Side-chain changes in a minibinder against an actinomycete AP2 domain-containing protein

The target is an AP2 domain-containing protein from Actinomycetes, possibly just one domain of it, and the binder is a 91-residue minibinder. All structures and binding outcomes here are predictions, with no experimental measurements behind them.

Target sequence: MTTTKRPYRNVRRSHGGDRWEAIAPRNGTSHYIGTFDTPEEAKRASLIAQAEHLEAKAAAYRIEAEEIAR

Starting design: MSEEIIKLAKALLKKVKKLEKWIKIYKKMIEILFDGANSNNHDDGDDHPGPDELDDKIQDIVDKLEKDVNRVEAINEKIKAILKEAKKKKK

Predicted structure:
């Protein structure tokens, strides 16, 4: 039980205990992004990875919609 | 070809462009909160919002954006299925 640390969403303590894993959900599945020295670094990496994944999906759908509308 | 489908695709395109703009804004917000808050050249950490509160709020916004992108995907798949079915049902 970690009583003094607030867990960030999509951030978990590493197996070794002193580092932090960043995870990003993609299509309902969690994807490992990286391991970082602080939970703040891991959370930033997770949020950026989530935003970049959504940006890539939106761009792909924009291209498809443009072709249909042409 | 169906003009209804083209109309739907144009409406979808407008929504997707708006989503792309919002995603760019949130990427900038993330950079500001986790690097830029310290890079705002302010070391008196008591005056800017803590990452914990904004983290939950940003995560909720990212979750909403993902939901909207998935909804866009579903509509696009419906359009493609309608087009595919129209081609195959011709006798």
């Amino acid at each position: 039980m970690t009583t003094t640390k607030r867990p960030y969403r999509n951030v978990r303590r590493s197996h070794g205990g002193d580092r932090w894993e960043a995870i990003a959900p993609r299509n309902g599945t969690s994807h490992y992004i990286g391991t970082f020295d602080t939970p703040e670094e891991a959370k930033r990496a997770s949020l950026i990875a989530q935003a970049e994944h959504l940006e890539a999906k939106a761009a792909a759908y924009r291209i498809e919609a443009e072709e249909i509308a042409r | 070809m169906s003009e209804e489908i083209i109309k739907l695709a144009k409406a979808l395109l407008k929504k997707v462009k708006k989503l792309e703009k919002w995603i760019k804004i949130y990427k900038k917000m993330i950079e500001i909160l986790f690097d830029g808050a310290n890079s705002n050249n302010h070391d008196d950490g008591d005056d800017h919002p803590g990452p914990d509160e904004l983290d939950d709020k940003i995560q909720d916004i990212v979750d909403k954006l993902e939901k909207d992108v998935n909804r866009v995907e579903a509509i696009n798949e419906k359009i493609k299925a309608i087009l595919k079915e129209a081609k195959k049902k011709k006798k």

The starting design lays two helices along the target's helical stretch from Lys43 to Ala69. Binder helix 1 presents a nonpolar stripe of Ala9, Leu13, Val16, Ile23, Ile30 and Phe34, while its Glu20 and Lys27 form salt bridges with target Arg62 and Glu55. Helix 2 is more polar: its Asp52, Asp55, Glu73 and Lys80 pair with target Arg6, Lys43, Lys57 and Glu64, respectively.

Round 1 makes E31N in helix 1, which, per the model, probably leaves recognition of the target intact. Binder Glu31 has no lasting contact at this stage, whereas the shorter, neutral asparagine hydrogen-bonds to target Arg44, and binder Lys27 picks up target Ile48. The new bond may do little more than replace one to water. The change is not kept.

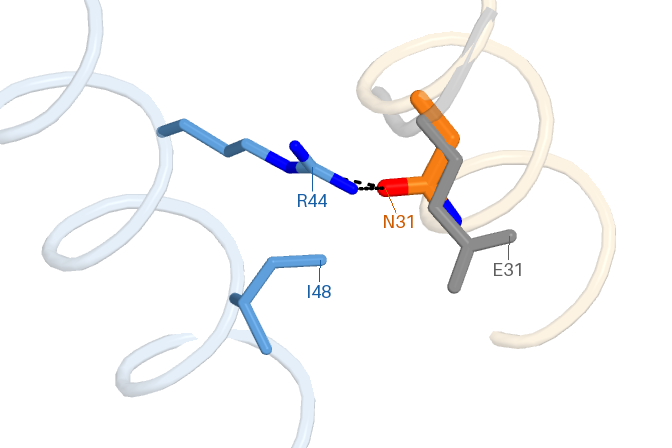
E31N beside target Arg44 and Ile48, with the old side chain in gray, the new one in orange and target residues in blue. In every panel, a dashed line is a polar contact in that particular model; the text counts only contacts that most of the models share.

Round 2 tries N76Q in helix 2, and the variant is predicted to be an equally effective binder. Binder Asn76 hydrogen-bonds to target Glu64. Glutamine, one carbon longer, keeps that bond, reaches the backbone of target Tyr61 and rests against both residues. The extra reach brings no evident benefit, so Asn76 stays.

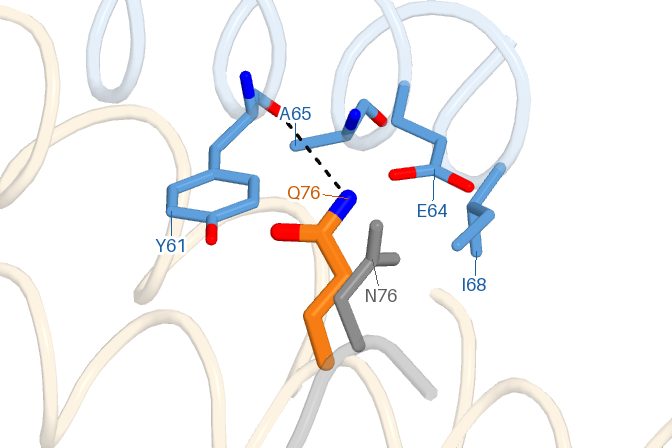
N76Q with target Tyr61, Glu64, Ala65 and Ile68.

Round 3 evaluates V16I in helix 1, and the computed effect on binding is neutral. Binder Val16 lies against target Ala58 and Arg62, and isoleucine extends that nonpolar contact to Tyr61. This apparently adds too little to matter here, and the starting design remains the best design so far.

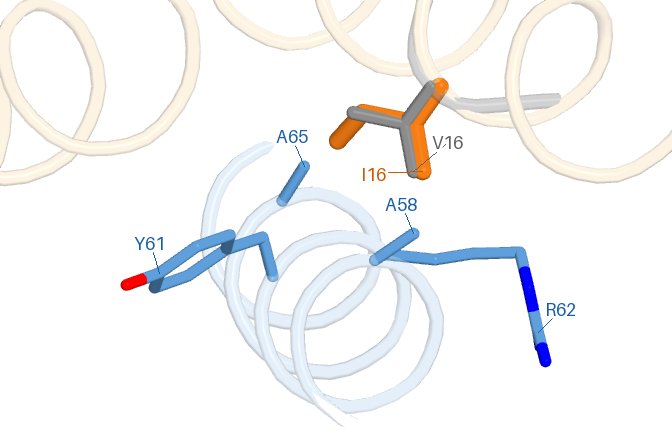
V16I with target Ala58, Tyr61, Arg62 and Ala65.

Round 4 introduces K17L in helix 1, and the model suggests that recognition is unaffected. Binder Lys17 only grazes target Arg62 and Glu66. Leucine settles against Arg62 and removes a positive charge beside it, but the contact may be too exposed to help. Lysine is retained.

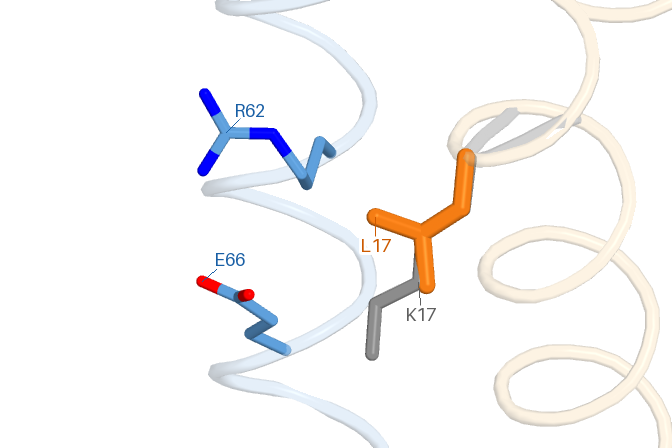
K17L with target Arg62 and Glu66.

Round 5 combines I5K in helix 1 with E73F in helix 2, giving a weaker predicted binder. Binder position 5 only brushes target Ile68 with either side chain. Binder Glu73 has a salt bridge to target Lys57 and a hydrogen bond to Tyr61; phenylalanine still leans on Tyr61 but can make neither polar link. That loss is a plausible cause, though the two changes are not separated. Both are dropped.

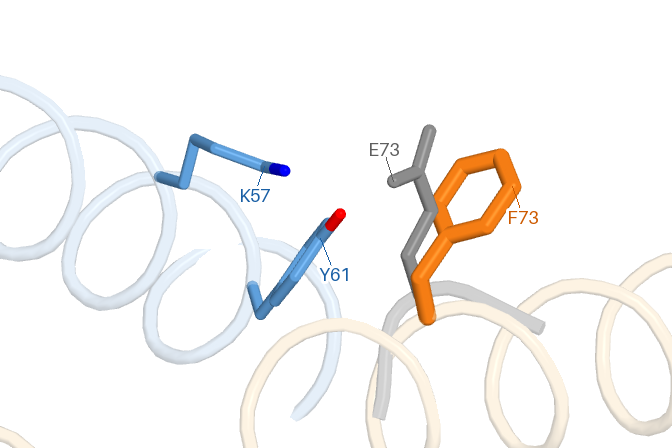
E73F with target Lys57 and Tyr61.

Round 6 evaluates L13I in helix 1, and the prediction for binding is favorable. Both side chains sit against target Ala65 and Glu66, so the contacts do not explain the gain. Isoleucine branches closer to the backbone and may simply fit this surface better. L13I is carried forward.

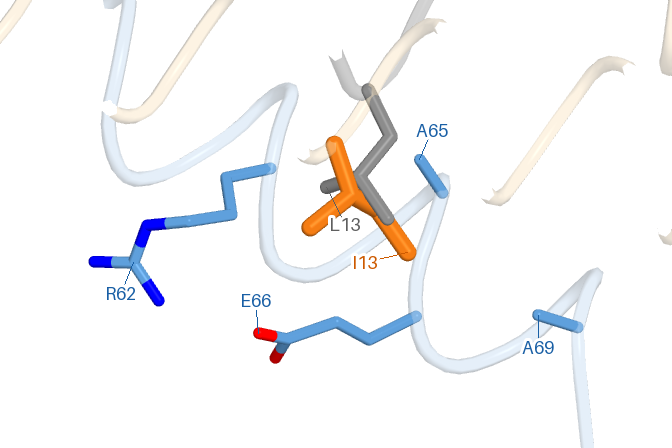
L13I with target Arg62, Ala65, Glu66 and Ala69.

Round 7 pairs V16I with D52K in helix 2, which together, per the model, probably enhance recognition. Binder Ile16 again adds target Tyr61 to Ala58 and Arg62, and binder Lys27 gains target Ile48. In the best design so far, Asp52 no longer shows its salt bridge to target Arg6 and only skims Tyr8, as does the lysine replacing it. V16I alone is neutral in round 3, which points toward the charge reversal or the combination, but that comparison lacks Ile13 and leaves the credit unsettled. Both changes are kept.

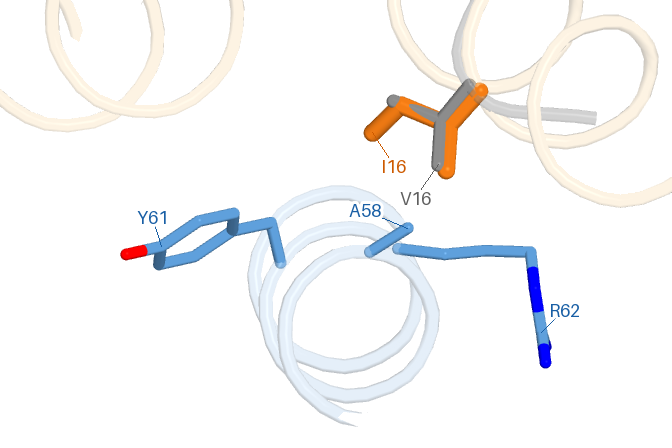
V16I with target Ala58, Tyr61 and Arg62.

Round 8 tries K80H in helix 2, and the variant is expected to bind as well as the best design so far. Histidine trades the salt bridge with target Glu64 for a hydrogen bond and lays its ring against target Ile68. Nearby, binder Glu73 regains a salt bridge to target Lys57, and target Tyr61 contacts binder Asn76 in place of Val69. These exchanges seem to balance, and Lys80 stays.

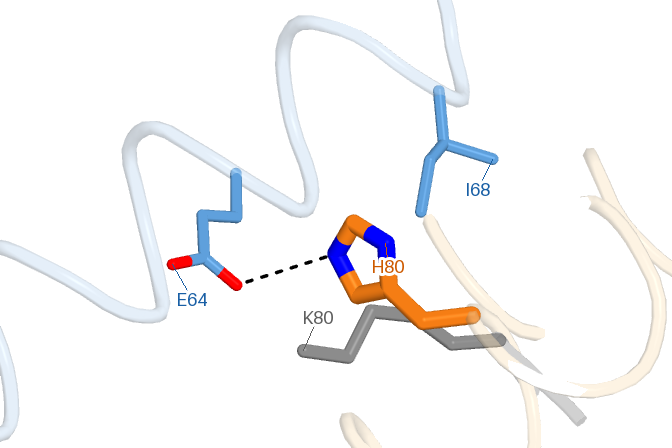
K80H with target Glu64 and Ile68.

Round 9 assesses I30V in helix 1, and the computed call on binding is favorable. The smaller valine meets the same target residues, Arg44, Leu47 and Ile48. Elsewhere, binder Phe34 gains target Tyr8, binder Glu77 is no longer near the like charge of target Glu64, and binder Lys10 loses target Ala69. Trimming one carbon may let the helices seat more comfortably. I30V joins the best design so far.

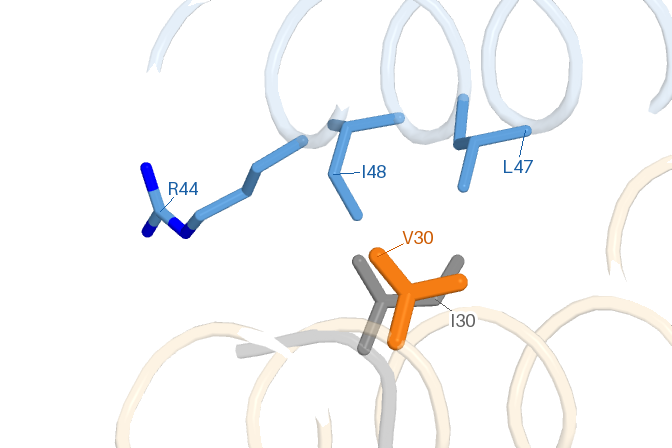
I30V with target Arg44, Leu47 and Ile48.

Round 10 makes E73N, which the model says probably preserves recognition. Binder Glu73 at this point hydrogen-bonds to target Tyr61 without bridging to Lys57. Asparagine loses the bond but stays against the ring, while binder Asn76 gains a bond to that tyrosine's backbone, perhaps compensating. Glutamate thus appears dispensable here, though the change is not adopted.

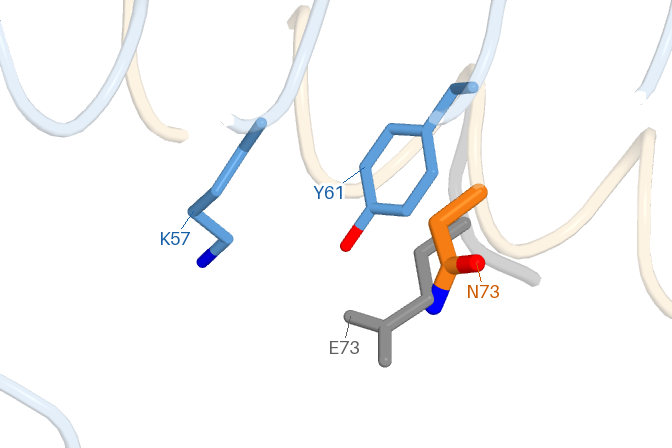
E73N with target Lys57 and Tyr61.

Round 11 puts Q59R into helix 2, and the variant is modelled as a weaker binder. Binder Gln59 rests on target Arg9 and hydrogen-bonds to Asn10, Lys43 and Gln50, linking a target loop and helix. Its amide can both donate and accept hydrogen bonds. Arginine still touches Arg9, but loses those bonds and brings like charges together, which likely explains the decline. Gln59 stays.

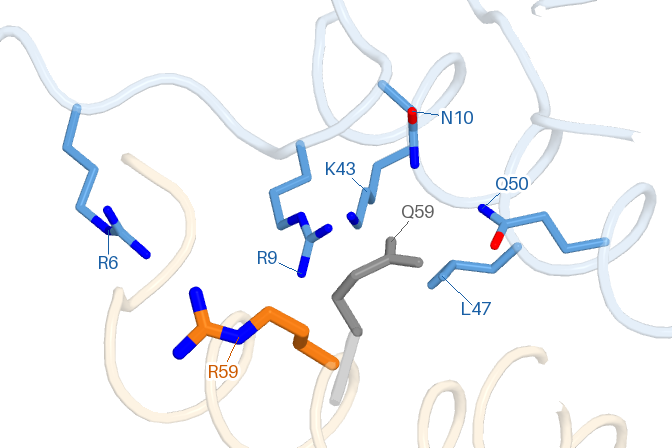
Q59R with target Arg6, Arg9, Asn10, Lys43, Leu47 and Gln50.

Round 12 evaluates I16A, and the predicted effect on binding is neutral. Alanine gives up target Ala58 and Tyr61, keeping only Arg62. Its neighbors appear to fill in, as binder Leu12 reaches target Tyr61 and Ala65 and binder Glu20 reaches target Ala58. This fits round 3, where size at this position also matters little. Ile16 is retained.

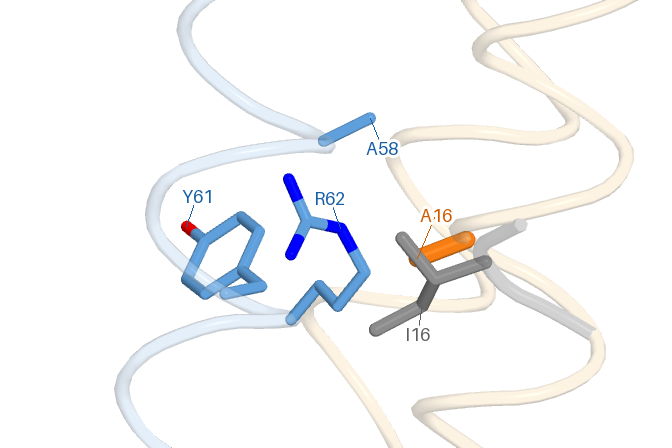
I16A with target Ala58, Tyr61 and Arg62.

Round 13 repeats K80H, now with Val30 present, and per the model recognition probably holds. This time histidine makes only glancing contact with target Glu64 and Ile68. The salt bridge goes without a replacement, suggesting that it contributes little. The change is again set aside.

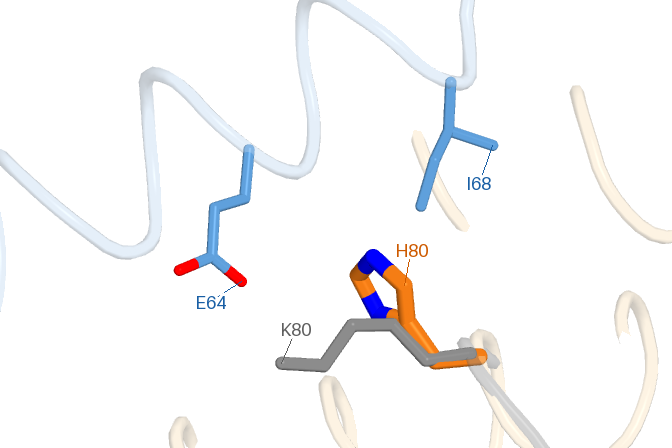
K80H with target Glu64 and Ile68.

Round 14 tries L12V in helix 1, yielding an equally effective binder by prediction. Both leucine and valine lie at the fringe of target Ala65, so there is little contact to lose. Elsewhere, binder Lys10 meets target Ala69, and binder Asp56 and Asn76 gain backbone-mediated hydrogen bonds with target Arg9 and Tyr61, to no net effect. Leu12 stays.

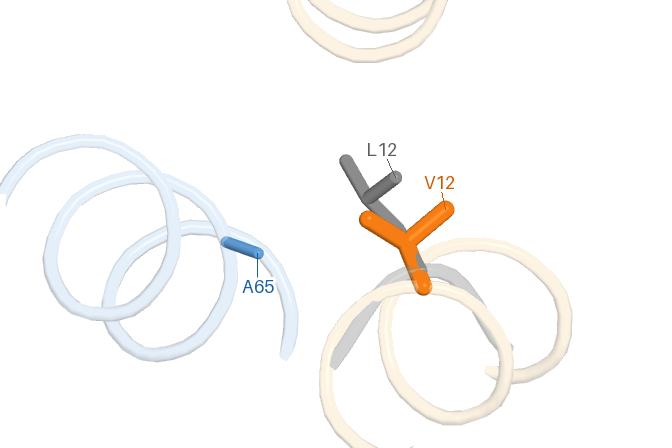
L12V with target Ala65.

Round 15 assesses M1P at the binder's amino terminus with E20M in helix 1, and the computed call is neutral. Position 1 makes no sustained contact either way. Methionine at position 20 gives up the salt bridge to target Arg62 and lies over Ala58 and Ala59, while binder Lys17 ends up near Arg62's like charge. New nonpolar contact may offset the poorer charge pairing. Neither change is kept.

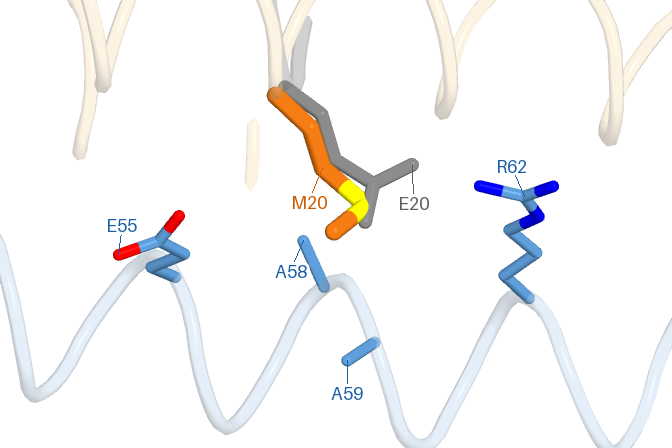
E20M with target Glu55, Ala58, Ala59 and Arg62.

Round 16 makes N76F, and the model indicates that recognition is probably unchanged. The ring forfeits the hydrogen bond to target Glu64 but spreads across Tyr61, Glu64, Ala65 and Ile68. Binder Ile79 loses its own contact with Ile68, so the phenylalanine may partly be taking over surface that is already covered. Asn76 remains.

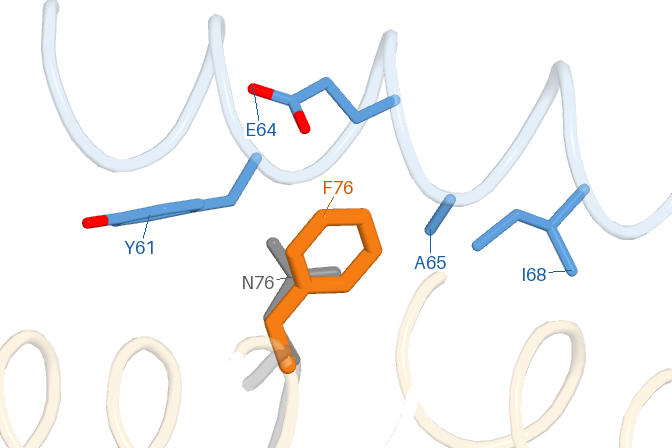
N76F with target Tyr61, Glu64, Ala65 and Ile68.

Round 17 introduces A9K in helix 1, and the variant is predicted to bind about as well as the best design so far. Binder Ala9 touches target Ile68, whereas the long lysine lies against Glu66 without forming a salt bridge. Binder Lys80 picks up Ile68, possibly making up the difference. Ala9 is retained.

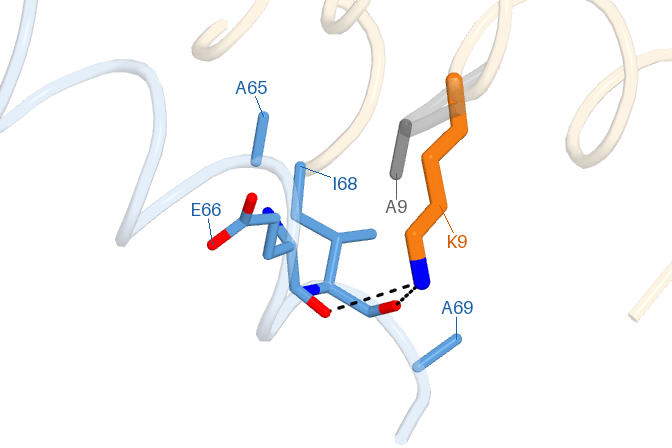
A9K with target Ala65, Glu66, Ile68 and Ala69.

Round 18 evaluates K17D in helix 1 with I58F in helix 2, and the prediction for binding is unfavorable. Binder Lys17 by now rests against target Arg62, and aspartate turns that contact into a salt bridge. Binder Phe58 meets target Leu47, as the isoleucine does. However, binder Glu20 no longer lies closely against target Arg62, and binder Phe34 loses target Tyr8 and Glu40. The larger ring may crowd the Leu47 patch, or the aspartate may compete with Glu20; this round cannot tell which. Both changes are dropped.

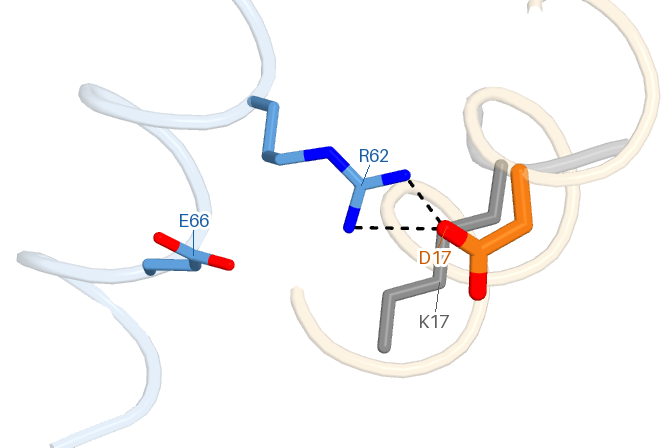
K17D with target Arg62 and Glu66.

The best design overall comes from round 9 and carries L13I, V16I, I30V and D52K. It is predicted to bind far better than the starting design, and its interface is modelled with confidence.

Final design: MSEEIIKLAKALIKKIKKLEKWIKIYKKMVEILFDGANSNNHDDGDDHPGPKELDDKIQDIVDKLEKDVNRVEAINEKIKAILKEAKKKKK

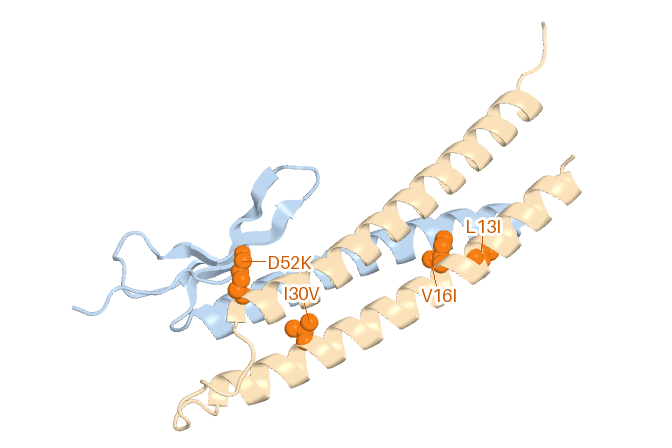
The whole final complex, with the target in pale blue, the binder in pale orange and the side chains that differ from the start as orange spheres.

Against this target, the predictions favor a nonpolar stripe on binder helix 1, tuned by small changes of shape. The clearest preferences are isoleucine at position 13, against target Ala65 and Glu66, and valine at 30, against target Arg44, Leu47 and Ile48. Binder Ile23 and Phe34 also make broad contact, though neither is varied. Ile16 and Lys52 are favored as a pair, for reasons the contacts leave unclear: position 16 tolerates alanine, and Lys52 ends up near the like charge of target Arg6.

On helix 2, the predictions favor glutamine at 59, where a neutral amide can bond to target Asn10, Lys43 and Gln50. Binder positions 76 and 80, like 9, 12, 20 and 31 on helix 1, accept the replacements tried without benefit, so an added contact alone is no sign of improvement. The changes to avoid, as modelled, are arginine at 59 beside target Arg9 and the pairs I5K with E73F and K17D with I58F, each of which alters charge while placing a bulky ring on the binding face of helix 2.